Biochemist: The target is a head-tail adaptor protein: MSDTAPRNPTGAPQMLADALLRSVGGTSAQLRVSATTTDGNMSELGLVANQLAEVVLSPAAMRKLRPRYQEGGASQWELLLSATSVEQQVAALELGDALALFAMTLTVMVAGQEYLIESVASNEAFGQVYLYRLLLRETGQKGV

The starting minibinder is: HEEEEEFEIILPGGYRLEARRKDGKLRLRLSIRKDGKEKEIEFEDIKDLDEVEDVLEAFIELYRLLFGVPPSKVISEKNGKFEYRIQ

A model of the two together, with the target as the first chain:
Amino acid sequence: MSDTAPRNPTGAPQMLADALLRSVGGTSAQLRVSATTTDGNMSELGLVANQLAEVVLSPAAMRKLRPRYQEGGASQWELLLSATSVEQQVAALELGDALALFAMTLTVMVAGQEYLIESVASNEAFGQVYLYRLLLRETGQKGV
Amino acid sequence: HEEEEEFEIILPGGYRLEARRKDGKLRLRLSIRKDGKEKEIEFEDIKDLDEVEDVLEAFIELYRLLFGVPPSKVISEKNGKFEYRIQ
């Protein structure tokens, strides 16, 4: 531990994912997460109903999905997220799993653009997740 | 020299994953070359080829996800080494 312990090979998929995500730019994503207001400090300033927290995930990468030609299709994007980064935030927020984190996420910000999460998928190796994939929907397309 | 190369996979875009055995231990090395710069990551203390295979599957799937196409060619040496073909 003093310097560096070699990683168990079961950590290699997570390290590969991070390396490959960084190799294509290694962007960051910010989740705007609804914190359940709870505490006995009902410091009801009257204004604060919910607190939003921002959770930064890095490395990440976006890829654009092109469905077949369809008029009604909104732009579809898939956000690829470091599982290591996601799990660190899950632990820091004392959540039960990553799905809980994503379920409390209101919007996702990537490169200045805001998105909604449509679905969550994951990739596993050795029984552990090495990548989360979020299908995103742009918010501006709907606000015409 | 003293290391014996078990396999090497080279994918378009400057990606290379290789395994070498030294003193009975397998080591994986990921090399990424972009814009004339090269970064390497090593994974040590791999006990057997089953673990290598699972790491390879993750590597190939990650590549497919990031680049939207499977690699068109994988280069490997024979005689105890993996050959991998993407279709």

All structures and binding effects discussed here are computed, not measured.

The first step is A58L. What does it do?

Structural biologist: Ala58, in the binder's helix, rests against the target's Tyr130. Leucine is predicted to impair binding severely. No reliable pose emerges, perhaps because the larger side chain crowds a close fit. The starting design remains the baseline.

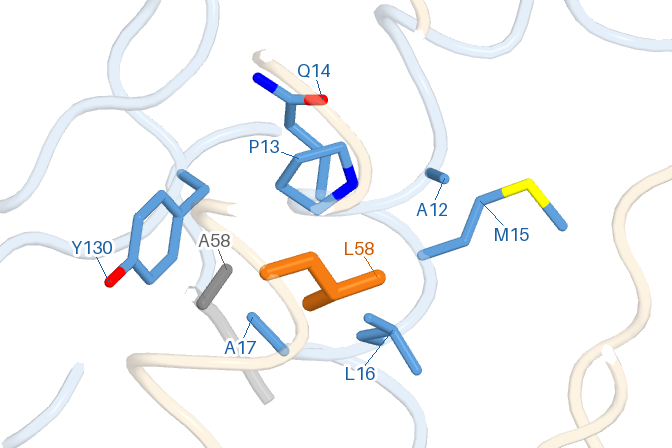
A58L laid onto the earlier pose near target Leu16 and Tyr130, with the old side chain gray, the new one orange and target residues blue. Only one of the repeated predictions is pictured each time, with dashes for its possible hydrogen bonds; the discussion ignores those that don't recur across predictions.

Biochemist: What about D54K, A58I and L66Q together?

Structural biologist: All lie in the helix, where Asp54 meets the target's Phe126, Ala58 its Tyr130, and Leu66 its Leu20 and Leu80. This is a far poorer predicted binder, again without a dependable pose. Crowding at 58 or a polar amide among leucines could be responsible, but the mutations can't be separated.

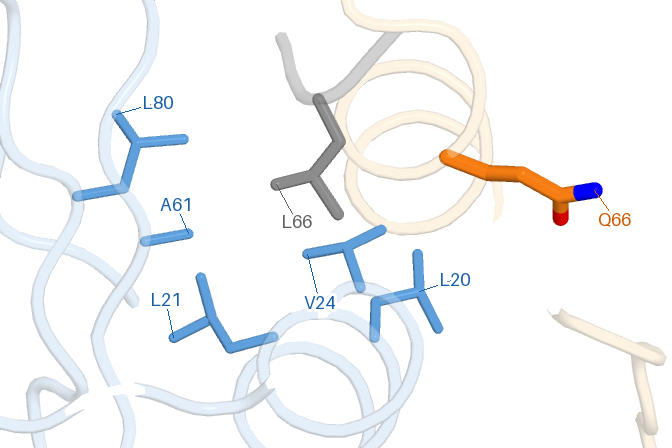
L66Q laid onto the earlier pose, near target Leu20, Val24 and Leu80.

Biochemist: And I41Y, E51Q and L62I?

Structural biologist: Ile41, on the fourth strand, grazes the target's Met15 and Ala19. From the helix, Glu51 touches target Pro9 and Phe126, and Leu62 touches target Leu16, Ala17, Tyr130 and Leu131. The trio is predicted to improve binding and becomes the baseline. Tyr41 settles on Ala19, Gln51 keeps Phe126, and Ile62 meets Ala17, Leu20 and Tyr130. The binder's Leu17, Val55 and Leu66 also pick up target Leu16, Pro13 and Val24, respectively. Better nonpolar packing may explain it, though no single mutation can take credit.

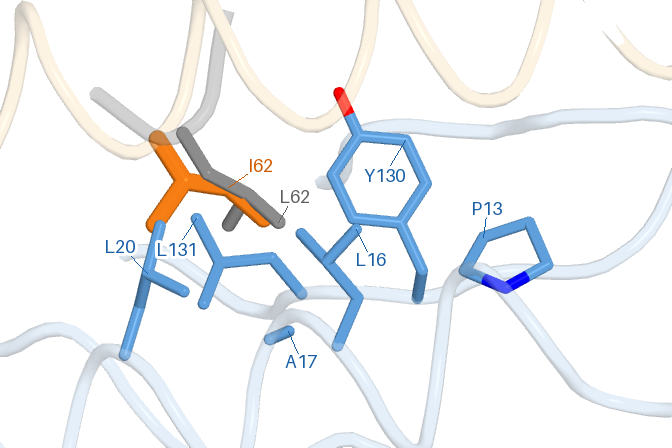
L62I among target Leu16, Ala17, Leu20 and Tyr130.

Biochemist: How does that baseline take A58L with S72K and V74Q?

Structural biologist: Ala58 still faces the target's Tyr130, while Ser72 and Val74 occupy a loop with no lasting target contact. The variant underperforms in silico. Leu58 reaches target Pro13, Leu16, Ala125 and Tyr130, but the binder's Leu17 and Val55 lose their new contacts. The loop remains uninvolved, so bulk at 58 may be displacing other packing.

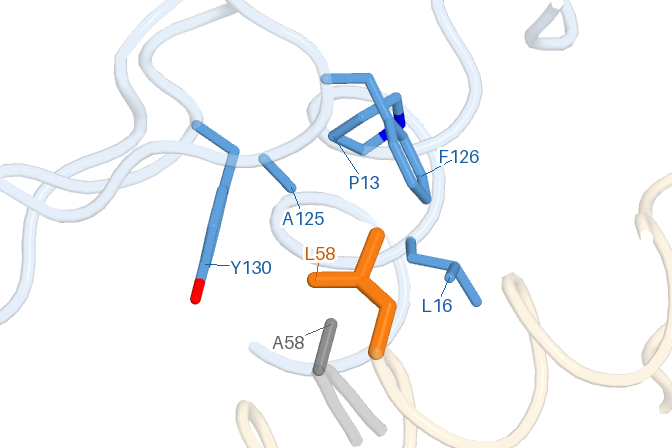
A58L beside target Pro13, Leu16, Ala125 and Tyr130.

Biochemist: Next come F43S, A58D and I62Y.

Structural biologist: Phe43, on the fourth strand, covers the target's Ala12, Met15 and Leu16. Ala58 touches its Tyr130, and Ile62 its Ala17, Leu20 and Tyr130. The result is expected to be a much weaker binder. The pose shifts, and none of the new residues holds a contact. Losing a ring while adding charge and bulk plausibly spoils the nonpolar face.

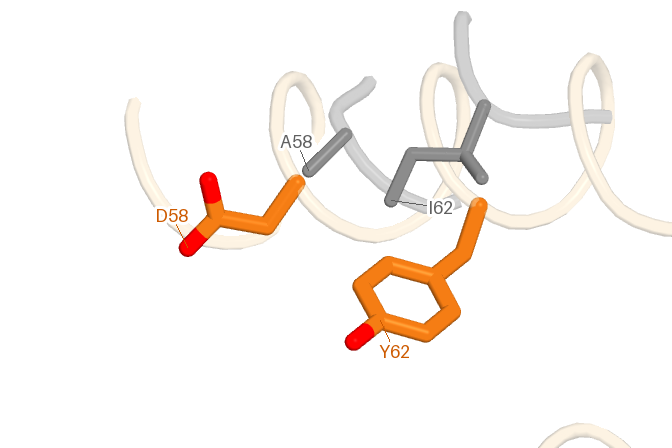
I62Y and A58D, with the old binder laid onto the new pose and no target residue close enough to draw.

Biochemist: What does L65Q do alone?

Structural biologist: Leu65, late in the helix, leans on the target's Arg133. The mutation is predicted to impair binding. Gln65 touches target Leu131 and Arg133, and its backbone hydrogen-bonds to target Arg63. Elsewhere contacts reshuffle, with the binder's Phe43 losing target Ala12 and Val55 losing target Pro13. Leucine may simply fit better against the nonpolar stem of Arg133.

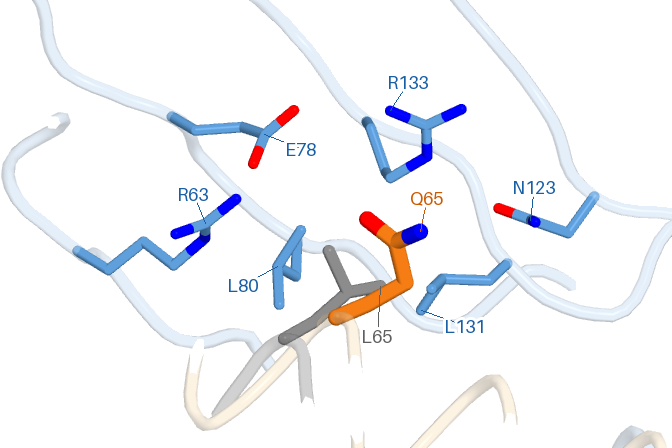
L65Q near target Arg63, Leu131 and Arg133.

Biochemist: And Q51V?

Structural biologist: Gln51, early in the helix, lies against the target's Phe126. With valine, the design is predicted to bind more weakly. Val51 hardly reaches the ring, and the binder's Leu17 and Val55 lose their contacts. Reach seems to matter more here than hydrophobicity.

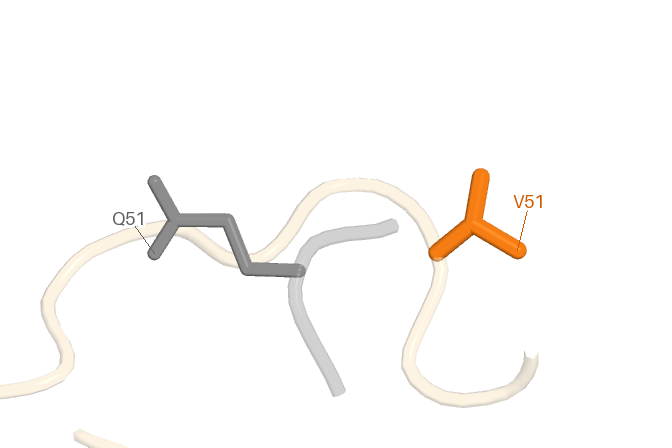
Q51V, with the old binder laid onto the new pose and no target residue near enough to show.

Biochemist: What happens with D48T?

Structural biologist: Asp48 sits in the loop before the helix and has no steady partner on the target. The variant outperforms in silico and becomes the baseline. Thr48 has no steady partner either, so the contacts don't explain the gain.

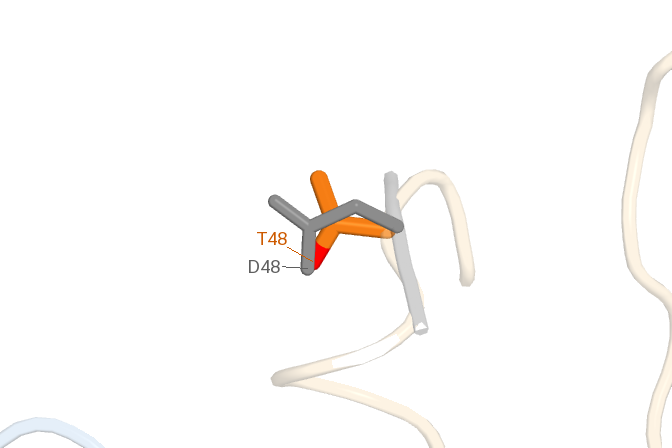
D48T, with no target residue within drawing distance.

Biochemist: How about Y63W?

Structural biologist: The binder's Tyr63, in the helix, only brushes the target's Leu20. Tryptophan gives a far poorer predicted binder. Trp63 makes no lasting contact, and the binder's Ile32 loses target Ala19, although its Lys34 gains a hydrogen bond to the backbone of target Ser23. The larger ring might disturb the binder's own packing, but the contacts hardly account for so large a drop.

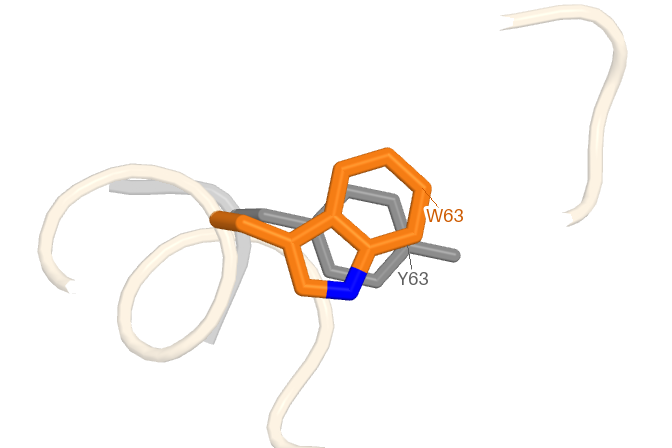
Y63W, with no target residue close enough to draw.

Biochemist: Then L17A, F43W and F67E?

Structural biologist: Leu17, on the second strand, touches the target's Leu16. Phe43 covers its Ala12, Met15 and Leu16, and Phe67, at the helix's end, meets its Val24. The combination is predicted to impair binding greatly, and no trustworthy pose results. Shrinking one nonpolar contact, enlarging another and charging a third could each contribute.

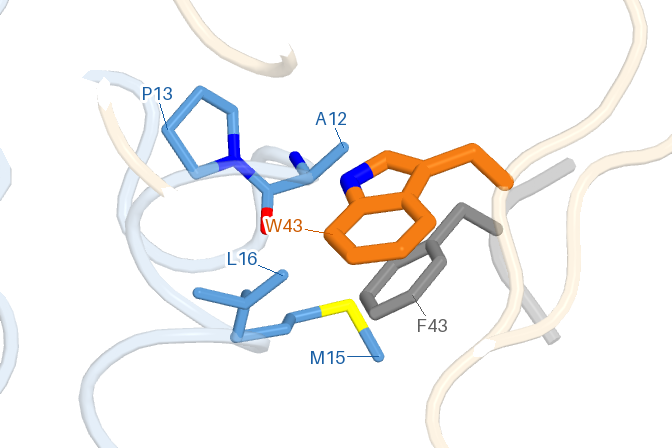
F43W laid onto the earlier pose, by target Ala12, Met15 and Leu16.

Biochemist: What of I32V, F59V and L65W?

Structural biologist: Ile32, on the third strand, contacts the target's Ala19 and Ser23. In the helix, Phe59 spans its Leu16 and Leu20, and Leu65 meets its Arg133. This variant is predicted to bind far more weakly. It docks differently, with Val59 keeping just Leu16 and the other two out of steady contact. The valines may underfill the interface, while tryptophan may be too bulky.

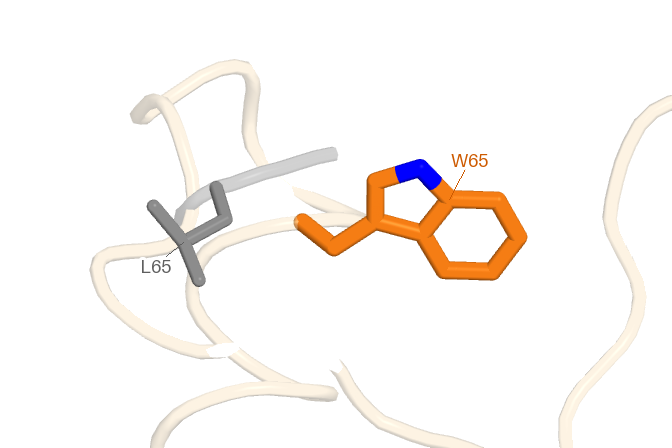
L65W, with the old binder laid onto the new pose and no target residue in range.

Biochemist: And E42Q, F59Y and L65I?

Structural biologist: Glu42, on the fourth strand, skims the target's Met15, while Phe59 and Leu65 have the partners just described. The design underperforms badly in silico. Gln42 loses contact, Tyr59 keeps target Leu16 and Leu20, and Ile65 touches target Leu80 and Arg133, with a backbone hydrogen bond to target Arg63. However, the binder's Tyr15 loses its hydrogen bond to target Ser23, and its Leu30 and Ile32 each lose some packing. An added hydroxyl or altered branching may nudge the strands out of place.

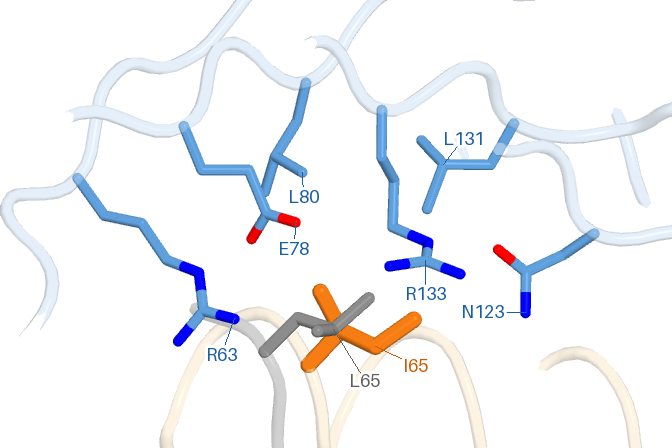
L65I near target Arg63, Leu80 and Arg133.

Biochemist: What does Y41Q do?

Structural biologist: Tyr41 lies on the target's Ala19. The variant is expected to be a much weaker binder. Gln41 touches target Met15 instead, and the binder's Leu30 loses target Leu20. A broad ring probably covers Ala19 better than a flexible amide can.

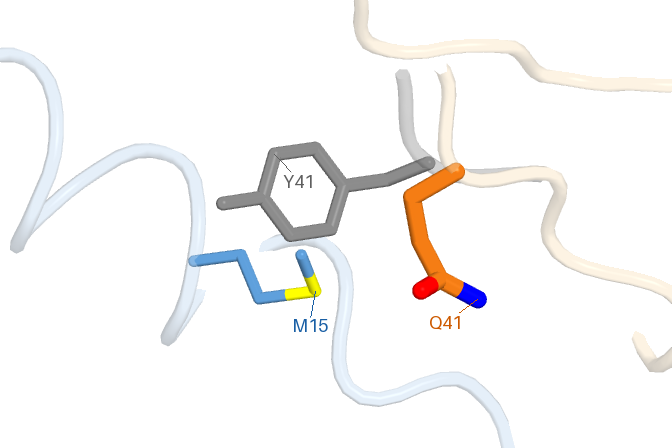
Y41Q near target Met15, with the old binder laid onto the new pose.

Biochemist: How do F59L, Y63N and L65K fare?

Structural biologist: Phe59 bridges the target's Leu16 and Leu20, Tyr63 grazes its Leu20, and Leu65 rests on its Arg133. Together these mutations are predicted to impair binding sharply. In an altered pose, Leu59 meets target Ala125, Phe126 and Tyr130, Asn63 touches Phe126 and hydrogen-bonds to its backbone, and Lys65 has no stable contact. Losing two rings and bringing a positive charge toward the target's arginines may undo the original fit.

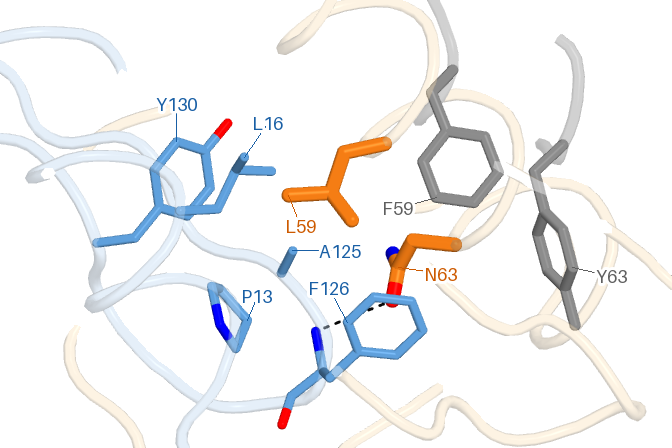
F59L and Y63N near target Ala125, Phe126 and Tyr130, with the old binder laid onto the new pose.

Biochemist: And H1S, V55F and F67Y?

Structural biologist: His1, at the binder's N-terminus, has no regular target contact. In the helix, Val55 touches the target's Pro13 and Phe67 its Val24. The variant is predicted to bind more tightly and becomes the baseline. Ser1 stays free, Tyr67 keeps Val24, and Phe55 spreads across target Ala12, Pro13, Leu16 and Phe126. The binder's Ile62 gains target Leu16, though its Leu30 loses target Leu20 and its Arg64 nears the like-charged target Arg63. Phe55 filling a nonpolar hollow is a plausible cause, but it isn't tested alone.

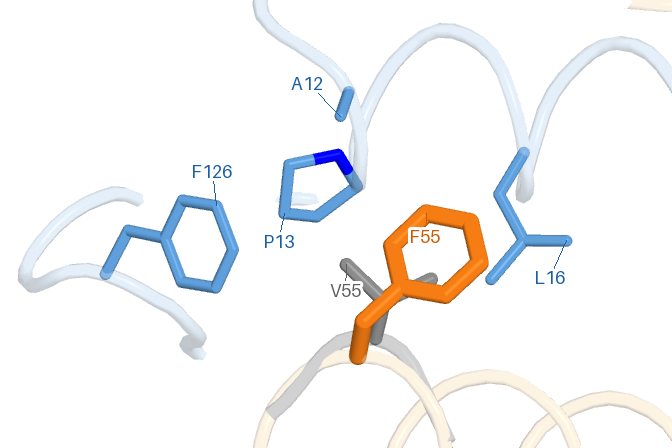
V55F among target Ala12, Pro13, Leu16 and Phe126.

Biochemist: What about E61V, I62V and L66E?

Structural biologist: All are in the helix. Glu61 lightly touches the target's Asn123 and Tyr130, Ile62 contacts its Leu16, Ala17, Leu20 and Tyr130, and Leu66 its Leu20, Val24 and Leu80. This is a much poorer predicted binder, with no convincing pose. Burying a carboxylate at 66 is likely costly, and trimming 62 may add to it.

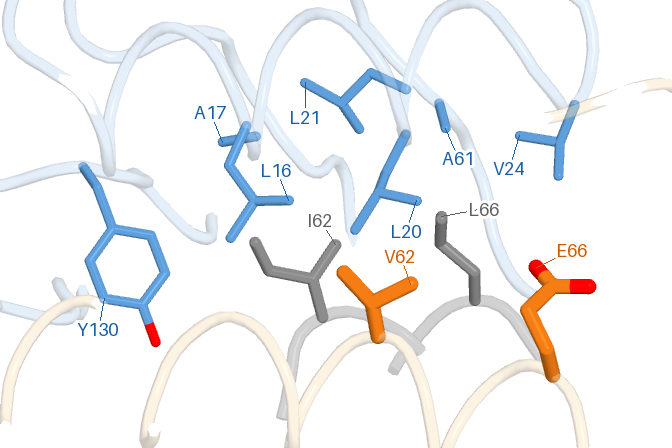
L66E and I62V laid onto the earlier pose, near target Leu16, Leu20, Val24 and Tyr130.

Biochemist: Which design is best overall?

Structural biologist: The one carrying H1S, I41Y, D48T, E51Q, V55F, L62I and F67Y. It has a confidently modelled interface and is expected to be a far stronger binder than the start: SEEEEEFEIILPGGYRLEARRKDGKLRLRLSIRKDGKEKEYEFEDIKTLDQVEDFLEAFIEIYRLLYGVPPSKVISEKNGKFEYRIQ

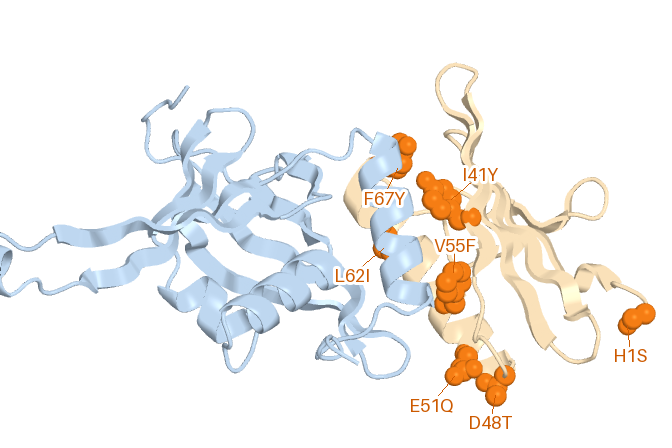
The final complex, with the target pale blue, the binder pale orange and side chains that differ from the start as orange spheres.

Biochemist: So what does this target want from a binder?

Structural biologist: The predictions favor a close, nonpolar fit along the target's helix from Ala12 to Val24 and against its Phe126 and Tyr130. The binder's helix supplies phenylalanines at 55 and 59, isoleucine at 62, leucines at 65 and 66, and an aromatic ring at 67. Its strands add Tyr41, Phe43, Ile32 and Tyr15, which hydrogen-bonds to target Ser23. Also favored are a small alanine at 58, a side chain at 51 long enough to reach target Phe126, and, for unclear reasons, threonine at 48.

They argue against bulk or charge at 58, glutamine at 41, tryptophan at 63 and replacing Leu65. Polar residues at 43 or 66 and substitutions at 59 also look unfavorable, though that evidence comes only from combined mutations.